# Supplementary Note: Substitutions in a Minibinder Against a Bacteriophage CI Repressor N-Terminal Domain-Containing Protein

The target is the bacteriophage CI repressor N-terminal domain-containing protein from Desulfovibrionaceae.

Target sequence: MCQFNFPEAYARIQEATGCRTQTELAAYLGIRQSSISDAKRRGSIPADWLLILLRRKGFNPDWLISGQGARFLIPCGCAANASADSSQHA

Starting binder sequence: NIGRRLIRLMVRFARRGYSNRQIIRRLQAYIYRRISTYLGPGEDAAAFADVPVSDADLDEEELEDVDAIAKALAREARRKGMSQLEAVRRAFQF

Computed backbone of the complex, before any changes:
């Protein structure tokens, strides 16, 4: 049984968003850069980040946190999900 | 695992059109109220007085998830001597 691992979860969030820096991630999430720094110091992911990523990209919050399960949770008509198909828009 | 149960609740609330802030505030209120059934009223009961939550808005699966989370948090709060409010707030940091 693995404990949640902040560095791995943070890396998955960077991969999911395509953000390489704290500044980019803060801008993507619509939060202050200090909130990123606080999360890193605390070693935990705030719930609101998971909700933002769910709504923008359809990422499964459980996968973001644990690395287990499906990467995408909602194949609905949410705007971000279209990218997961890799299909050309015709 | 209470983290997975909480994530499940967050996803279901997101599908109902609640804002992200509403999701977090409402789930905290539901969980806090349930913790109070295990430990008695906490000193911070007013913290969620402005959040209009009703068990009638939850289905049976959601009520089970809230209860399981609250039971685990009540045990942890008692074991570690932390307040009910602190326990609820920490649950939303993964």
């Amino acid at each position: 049984m693995c404990q949640f691992n902040f560095p791995e979860a943070y890396a998955r969030i960077q991969e999911a968003t395509g953000c390489r820096t704290q500044t980019e991630l803060a801008a993507y999430l619509g939060i202050r850069q200090s909130s990123i720094s606080d999360a890193k110091r605390r070693g935990s992911i705030p719930a609101d980040w998971l909700l933002i990523l769910l709504r923008r990209k359809g990422f499964n919050p459980d996968w973001l946190i644990s690395g287990q399960g499906a990467r995408f949770l909602i194949p609905c008509g949410c705007a971000a999900n279209a990218s997961a198909d890799s299909s050309q828009h015709a | 695992n209470i983290g997975r149960r909480l994530i499940r609740l967050m996803v279901r609330f997101a599908r109902r059109g609640y804002s992200n802030r509403q999701i977090i505030r409402r789930l905290q209120a539901y969980i806090y109220r349930r913790i109070s059934t295990y430990l008695g009223p906490g000193e911070d009961a007013a913290a969620f007085a402005d959040v209009p939550v009703s068990d009638a808005d939850l289905d049976e699966e959601e009520l089970e998830d809230v209860d399981a989370i609250a039971k685990a948090l009540a045990r942890e709060a008692r074991r570690k001597g932390m307040s009910q409010l602190e326990a609820v707030r920490r649950a939303f940091q993964f």

The structures and the binding outcomes below are all computed, not measured: each effect is a call based on how a structure prediction model rated the interface.

## Round 1: I7K + N20Y

Both substitutions fell on binder helices. I7, on helix 1, packed against target P61 and D62; N20, at the start of helix 2, packed on L51 and hydrogen-bonded to R55. Per the model, binding after I7K + N20Y moved sharply downward relative to the running best, which stayed the starting design. K7 formed a salt bridge with D62, but binder R4 lost its own. Y20 packed on D48, L51 and I52 without the bond to R55. A likely reason is that the new lysine only replaced an existing charge pair while a polar contact was lost.

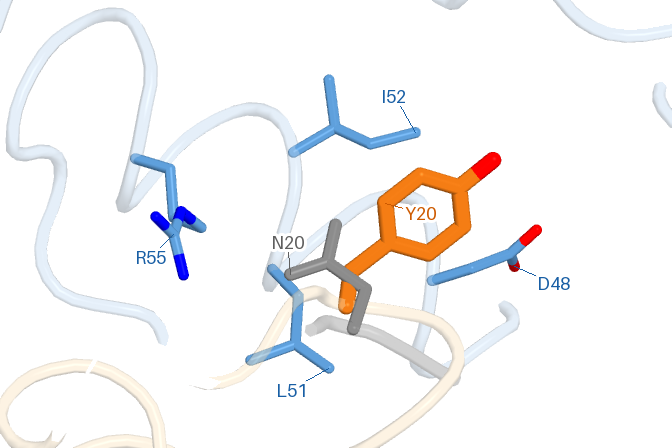
Close-up of N20Y with target residues D48, L51, I52 and R55; the old side chain is gray, the new one orange and the target's residues blue. These views use one predicted model apiece and draw its polar contacts as dashes; the discussion ignores those that don't recur across predictions.

## Round 2: R4Q + S19N + F94T

R4, on helix 1, packed on D62 and formed a salt bridge with it. S19, in the loop before helix 2, only brushed R55. F94, at the binder's C-terminal end, packed on A47, L50 and I65, while its backbone paired with that of I45. The R4Q + S19N + F94T variant was worth noting, because it was predicted to impair binding to the target severely. The running best was unchanged. The variant had no reliably modelled placement, so its contacts cannot be read. Threonine is much smaller than phenylalanine and glutamine carries no charge, so either loss may have contributed.

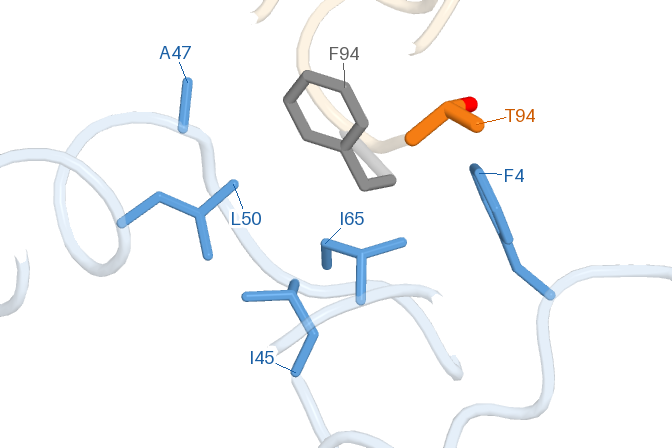
Close-up of F94T, with the variant laid onto the earlier design's pose, beside target residues F4, I45, A47, L50 and I65.

## Round 3: R15W + Y18W + F94L

R15, on helix 1, grazed L73 and I74. Y18, in the following loop, used its backbone to hydrogen-bond R55. F94 again filled its place against A47, L50 and I65. Predicted affinity for the R15W + Y18W + F94L variant went down, and the running best stayed in place. W15 found no steady partner on the target, and W18 kept the backbone bond. L94 kept its backbone pairing with I45 but packed only on A47, and neighboring Q93 lost its hydrogen bond to S44. Leucine's smaller, non-aromatic side chain probably covered less of the greasy surface, though the three changes were not separated.

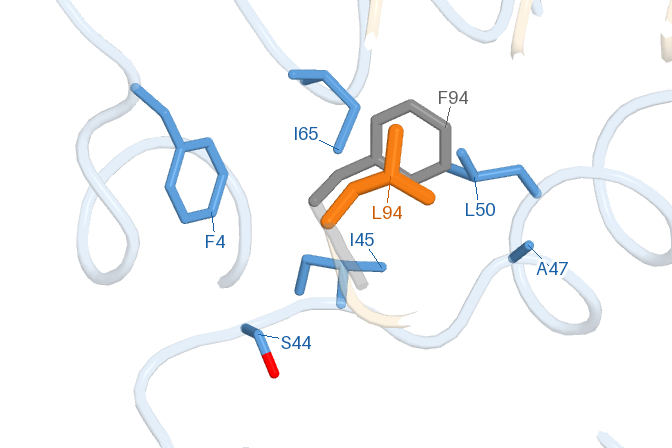
Close-up of F94L with target residues F4, S44, I45, A47, L50 and I65.

## Round 4: M10A + S19D

M10 sat mid-helix 1 and packed on A47 and L51; S19 merely brushed R55. With M10A + S19D in place, the target was predicted to be engaged worse than by the running best, which was kept. A10 hardly reached L51 and no longer packed on A47, while D19 still only brushed R55. The shortened side chain at position 10 is the likelier cause, since the contact at position 19 scarcely changed.

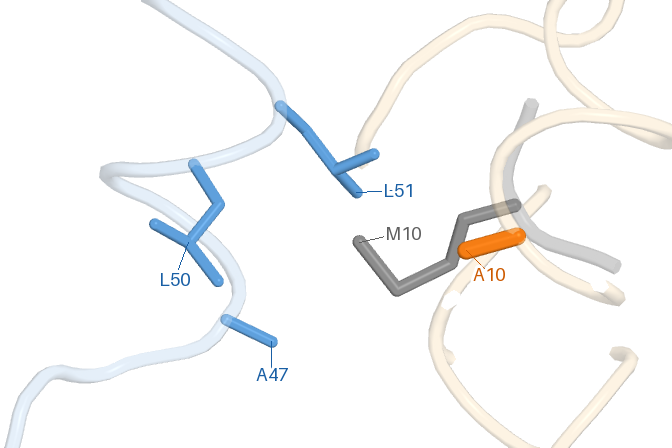
Close-up of M10A with target residues A47, L50 and L51.

## Round 5: N20W + F94N

N20 contributed packing on L51 and a hydrogen bond to R55; F94 contributed its aromatic contacts with A47, L50 and I65 plus the backbone pairing with I45. For the N20W + F94N variant, the predicted binding affinity declined steeply, and the running best did not change. No trustworthy placement emerged for either new side chain. Asparagine is small and polar, a plausible mismatch for the greasy surroundings of position 94, while tryptophan is far bulkier than the asparagine it replaced at position 20.

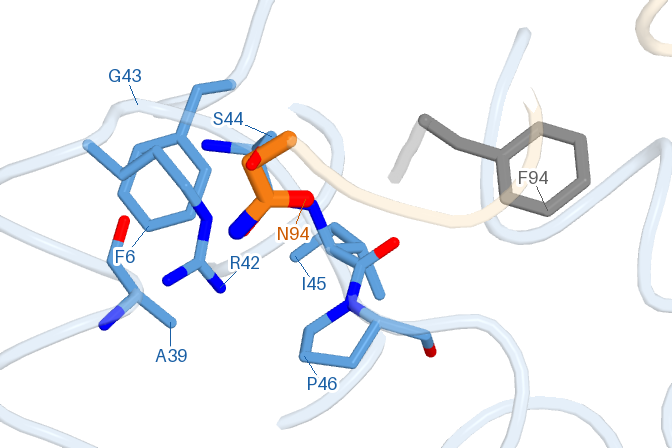
Close-up of F94N, with the variant laid onto the earlier design's pose, beside target residues including R42, S44, I45 and P46.

## Round 6: V11N + I24R + F94I

V11, on helix 1, packed on L54, P61 and L73. I24, on helix 2, packed on A47, D48 and L51. F94 was as before. The modelled interface of the V11N + I24R + F94I variant was likely much worse than that of the running best, which stood. N11 lost L54, and R24 exchanged its packing for a salt bridge with D48. I94 kept the I45 pairing and its contacts with A47 and I65, but not L50. The likely reason is that one new charge pair did not repay the hydrophobic contact lost at three positions.

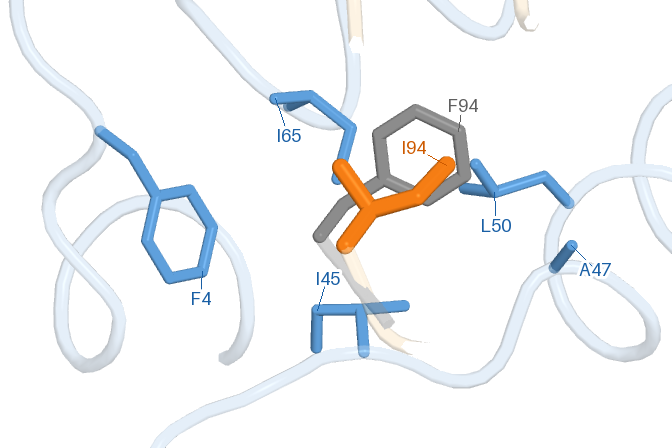
Close-up of F94I with target residues F4, I45, A47, L50 and I65.

## Round 7: I7R + M10A + N20V

I7 packed on P61 and D62, M10 on A47 and L51, and N20 on L51 with its hydrogen bond to R55. Per the model, binding after I7R + M10A + N20V moved far downward relative to the running best, so none of the three was adopted. R7 bridged to D62, but R4 lost its salt bridge there, as in the I7K round. A10 kept only L51. V20 packed on D48, L51 and I52, yet valine's side chain cannot hydrogen-bond, so the link to R55 disappeared. That loss and the smaller residue at position 10 probably both counted.

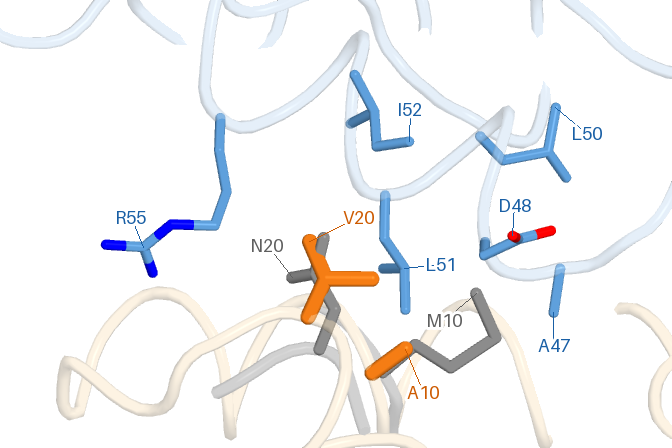
Close-up of N20V and M10A with target residues A47, D48, L50, L51, I52 and R55.

## Round 8: R4H + I24S

R4 held D62 through packing and a salt bridge; I24 packed on A47, D48 and L51. R4H + I24S was worth a look, because it was predicted not to move binding to the target appreciably. The running best was retained. H4 still packed on D62 and hydrogen-bonded to it, whereas S24 had no steady contact. Binder I2 newly packed on M1. Histidine's polar ring seems able to stand in for arginine here; the contacts do not explain why losing the isoleucine cost so little.

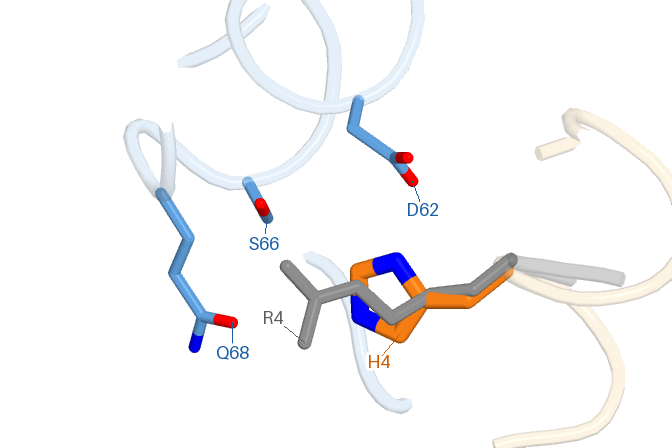
Close-up of R4H with target residues D62, S66 and Q68.

## Round 9: V11A + F92T + Q93M

V11 packed on L54, P61 and L73. F92, at the end of helix 4, packed on A47 and paired with it backbone to backbone. Q93, in the C-terminal loop, hydrogen-bonded to R42 and S44 and packed on P46. Predicted affinity for the V11A + F92T + Q93M variant went down by a wide margin, leaving the running best as it was. A11 touched nothing steadily, T92 kept only the backbone pairing, and M93 packed on R42 without any hydrogen bond. Smaller side chains at positions 11 and 92, and a nonpolar one at 93, probably weakened the contact together.

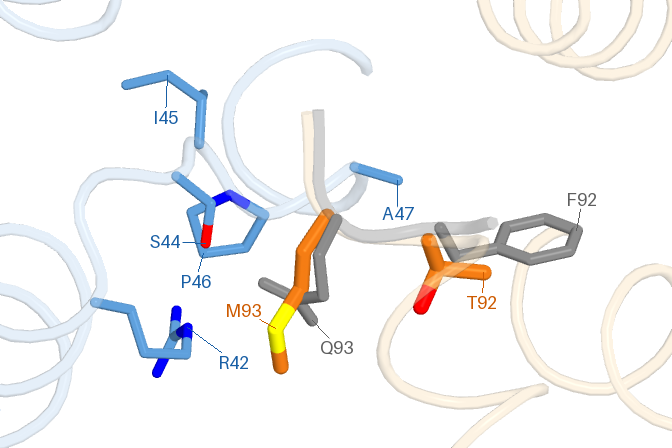
Close-up of Q93M and F92T with target residues R42, S44, I45, P46 and A47.

## Round 10: I2P + I24V

I2, near the start of helix 1, had no steady target contact; I24 packed on A47, D48 and L51. With I2P + I24V in place, the target was predicted to be engaged better than by the running best, and both substitutions were carried forward. P2 packed on M1, while V24 only skimmed D48 and L51. Elsewhere, R4 gained packing on F4 and a hydrogen bond to Q68, and I7 gained I65. The added contacts lay along helix 1, which may reflect proline's stiffening of the backbone, but the pair was not tested apart.

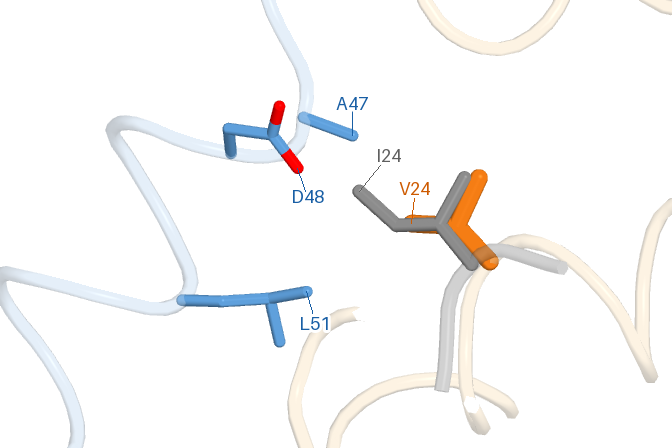
Close-up of I24V with target residues A47, D48 and L51.

## Round 11: I7Q + S19N + F94H

In the new running best, I7 packed on P61, D62 and I65, S19 brushed R55, and F94 packed on F4, A47, L50 and I65 with its backbone paired to I45. For the I7Q + S19N + F94H variant, the predicted binding affinity declined heavily, and the running best was kept. The model gave no dependable placement for the new residues. Polar glutamine and histidine were probably poor substitutes for two side chains resting largely on hydrophobic residues.

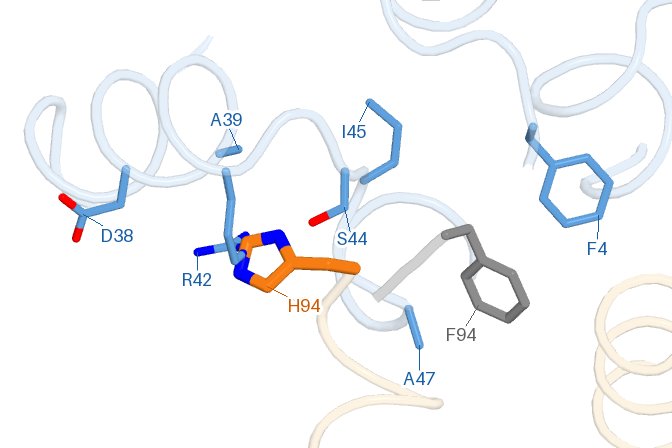
Close-up of F94H, with the variant laid onto the earlier design's pose, beside target residues including F4, R42, S44, I45 and A47.

## Round 12: N20D + Y32F

N20 packed on L51 and R55 and hydrogen-bonded to R55; Y32, further along helix 2, had no steady target contact. The modelled interface of the N20D + Y32F variant was likely about equal to that of the running best, which was not replaced. D20 kept the packing and formed a salt bridge with R55, and F32 remained without contact. Aspartate's negative charge suits arginine, so one polar link probably stood in for another.

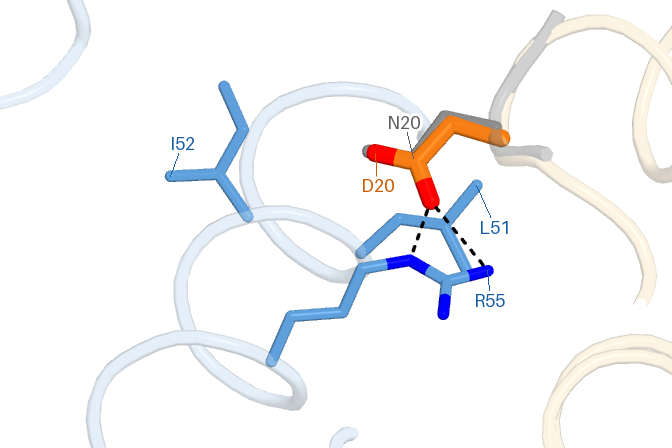
Close-up of N20D with target residues L51, I52 and R55.

## Round 13: N20D + Q93H

N20 made the same contacts with L51 and R55, and Q93 hydrogen-bonded to R42 and packed on P46. Per the model, binding after N20D + Q93H moved neither up nor down to any clear degree relative to the running best, which stayed. D20 formed a salt bridge with R55 while packing only on L51. H93 packed on both R42 and P46 but lost the hydrogen bond. Gains and losses appear to have roughly balanced.

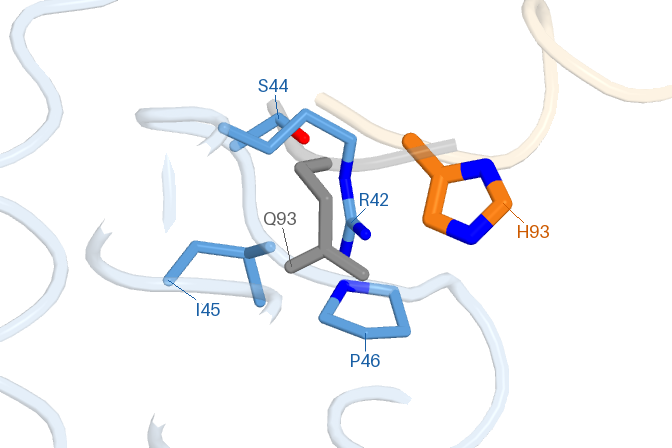
Close-up of Q93H with target residues R42, S44, I45 and P46.

## Round 14: N20D + V24I

N20 again linked to L51 and R55, while V24 only grazed D48 and L51. N20D + V24I was worth a look, because it was predicted to leave binding to the target roughly where it was. The running best was unchanged. D20 formed its salt bridge with R55, and I24 packed on D48 and L51. The larger isoleucine reached more surface, but the contacts do not show why this brought no visible gain.

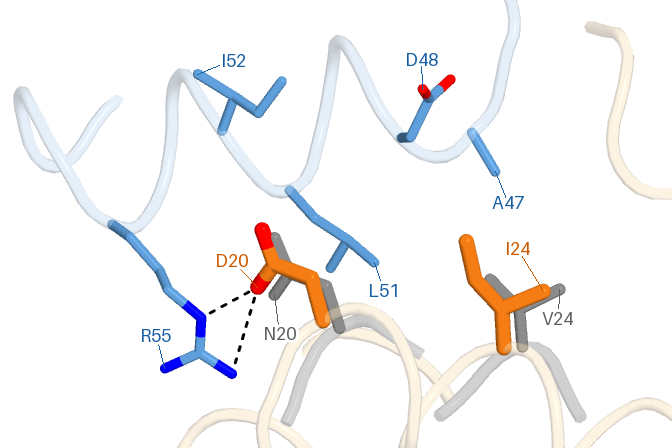
Close-up of N20D and V24I with target residues A47, D48, L51, I52 and R55.

## Round 15: N1D + A14K + S19Q

N1, at the binder's start, grazed C2 and F4; A14, on helix 1, grazed L54 and R55; S19 brushed R55. Predicted affinity for the N1D + A14K + S19Q variant went down, and the running best held. K14 packed on L54 and R55 but put a positive charge near the arginine. D1 touched only F4, and Q19 lost contact. Y18's backbone bond to R55 vanished, and N20's side chain bonded to the backbone of L51 instead of to R55. Repulsion between the like charges is a reasonable explanation.

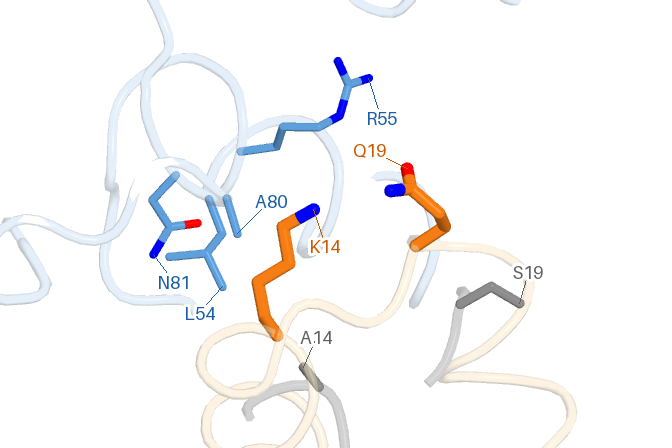
Close-up of A14K and S19Q with target residues L54, R55, A80 and N81.

## Round 16: A14Q + V24I + Q93H

A14 grazed L54 and R55, V24 skimmed D48 and L51, and Q93 hydrogen-bonded to R42 and packed on P46. With A14Q + V24I + Q93H in place, the target was predicted to be engaged better than by the running best, and all three substitutions were carried forward. Q14 packed on L54, I24 on D48 and L51, and H93 on R42 and P46. N20 stopped packing on R55 but kept its hydrogen bond. Larger side chains at positions 14 and 24 probably added contact, without the charge that lysine had brought to position 14. No round isolated any one contribution.

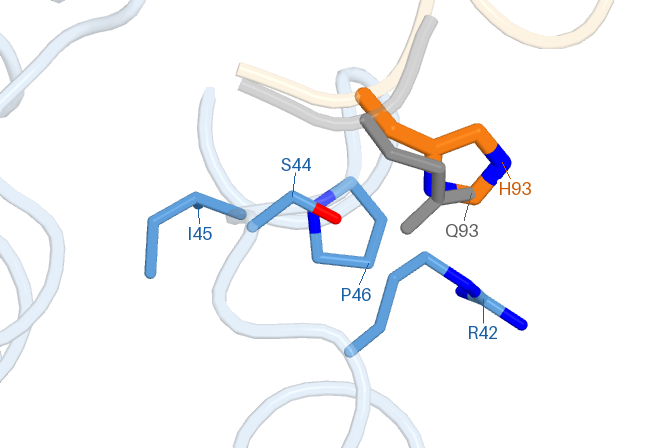
Close-up of Q93H with target residues R42, S44, I45 and P46.

## Round 17: N1S + N20D

In the updated running best, N1 packed on C2, and N20 packed on L51 and hydrogen-bonded to R55. For the N1S + N20D variant, the predicted binding affinity held about steady, so the running best remained. S1 only brushed C2, and D20 formed a salt bridge with R55. As in earlier rounds, aspartate seems to have been an acceptable polar partner for the arginine.

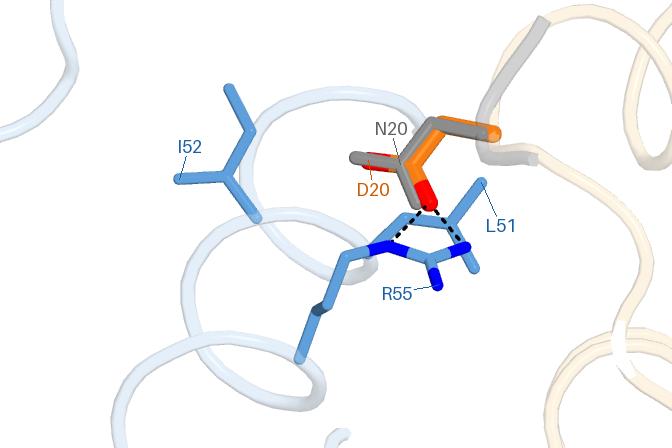
Close-up of N20D with target residues L51, I52 and R55.

## Round 18: M10I + S19Q + N20I

M10 packed on A47, L50 and L51, S19 brushed R55, and N20 held L51 and R55. The modelled interface of the M10I + S19Q + N20I variant was likely far worse than that of the running best, which was retained. I10 reached only L51, and Q19 still brushed R55. I20 packed on D48, L51, I52 and R55 but could not hydrogen-bond through its side chain. Lost polar pairing and poorer reach at position 10 probably both mattered.

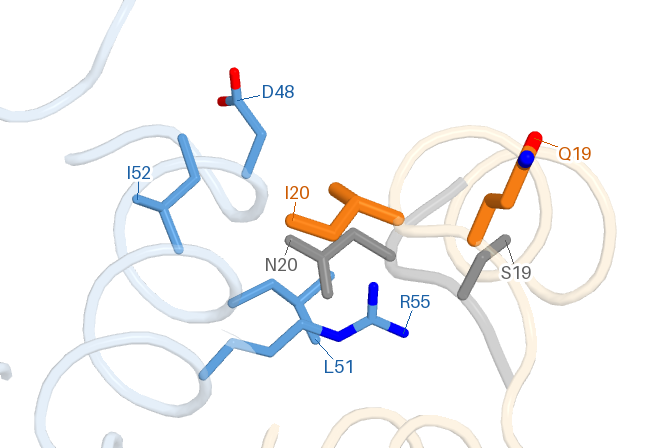
Close-up of N20I and S19Q with target residues D48, L51, I52 and R55.

## Final design

The best design was the one reached with A14Q + V24I + Q93H. Relative to the start it carries I2P, A14Q and Q93H, with position 24 back to isoleucine, and it is predicted to bind better than the start.

Final binder sequence: NPGRRLIRLMVRFQRRGYSNRQIIRRLQAYIYRRISTYLGPGEDAAAFADVPVSDADLDEEELEDVDAIAKALAREARRKGMSQLEAVRRAFHF

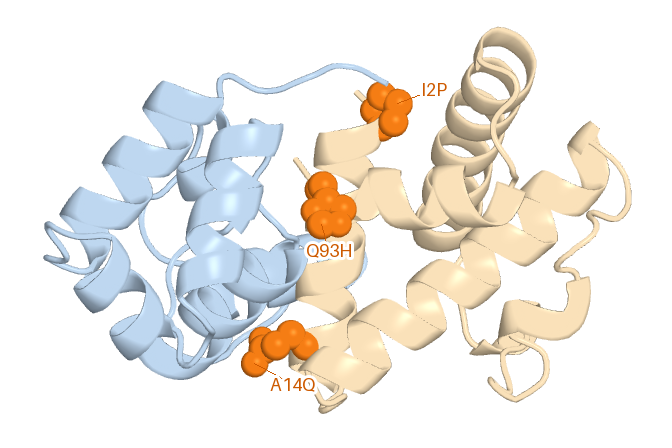
The whole final complex, with the target in pale blue, the binder in pale orange, and the side chains that differ from the start as orange spheres.

## What this target wants from a binder

The predictions favor a large aromatic residue at binder position 94, set among target F4, A47, L50 and I65. Threonine, leucine, asparagine, isoleucine and histidine all appeared there in weaker variants, though always with other changes. Helix 1 seems to need hydrophobic side chains of the right size: isoleucine at 7, methionine at 10 and valine at 11. Charged or polar replacements at 7, and smaller or differently shaped ones at 10, accompanied predicted losses, as did asparagine or alanine at 11.

Position 20 calls for a compact polar residue facing R55. Asparagine and aspartate were predicted to serve about equally, whereas tyrosine, tryptophan, valine and isoleucine came with large losses. Near D62, arginine or histidine at position 4 looks suitable. At position 14, uncharged glutamine is favored over lysine, which sits too close to R55, although neither was tested alone.

Position 24 is more forgiving: isoleucine, valine and even serine appeared in variants that held or gained, while arginine appeared only in a poor one. Histidine at 93 and proline at 2 belong to the best design, but their separate worth is unresolved. Above all, the predictions advise against trading hydrophobic contact for a new charge, or the polar link to R55 for more grease.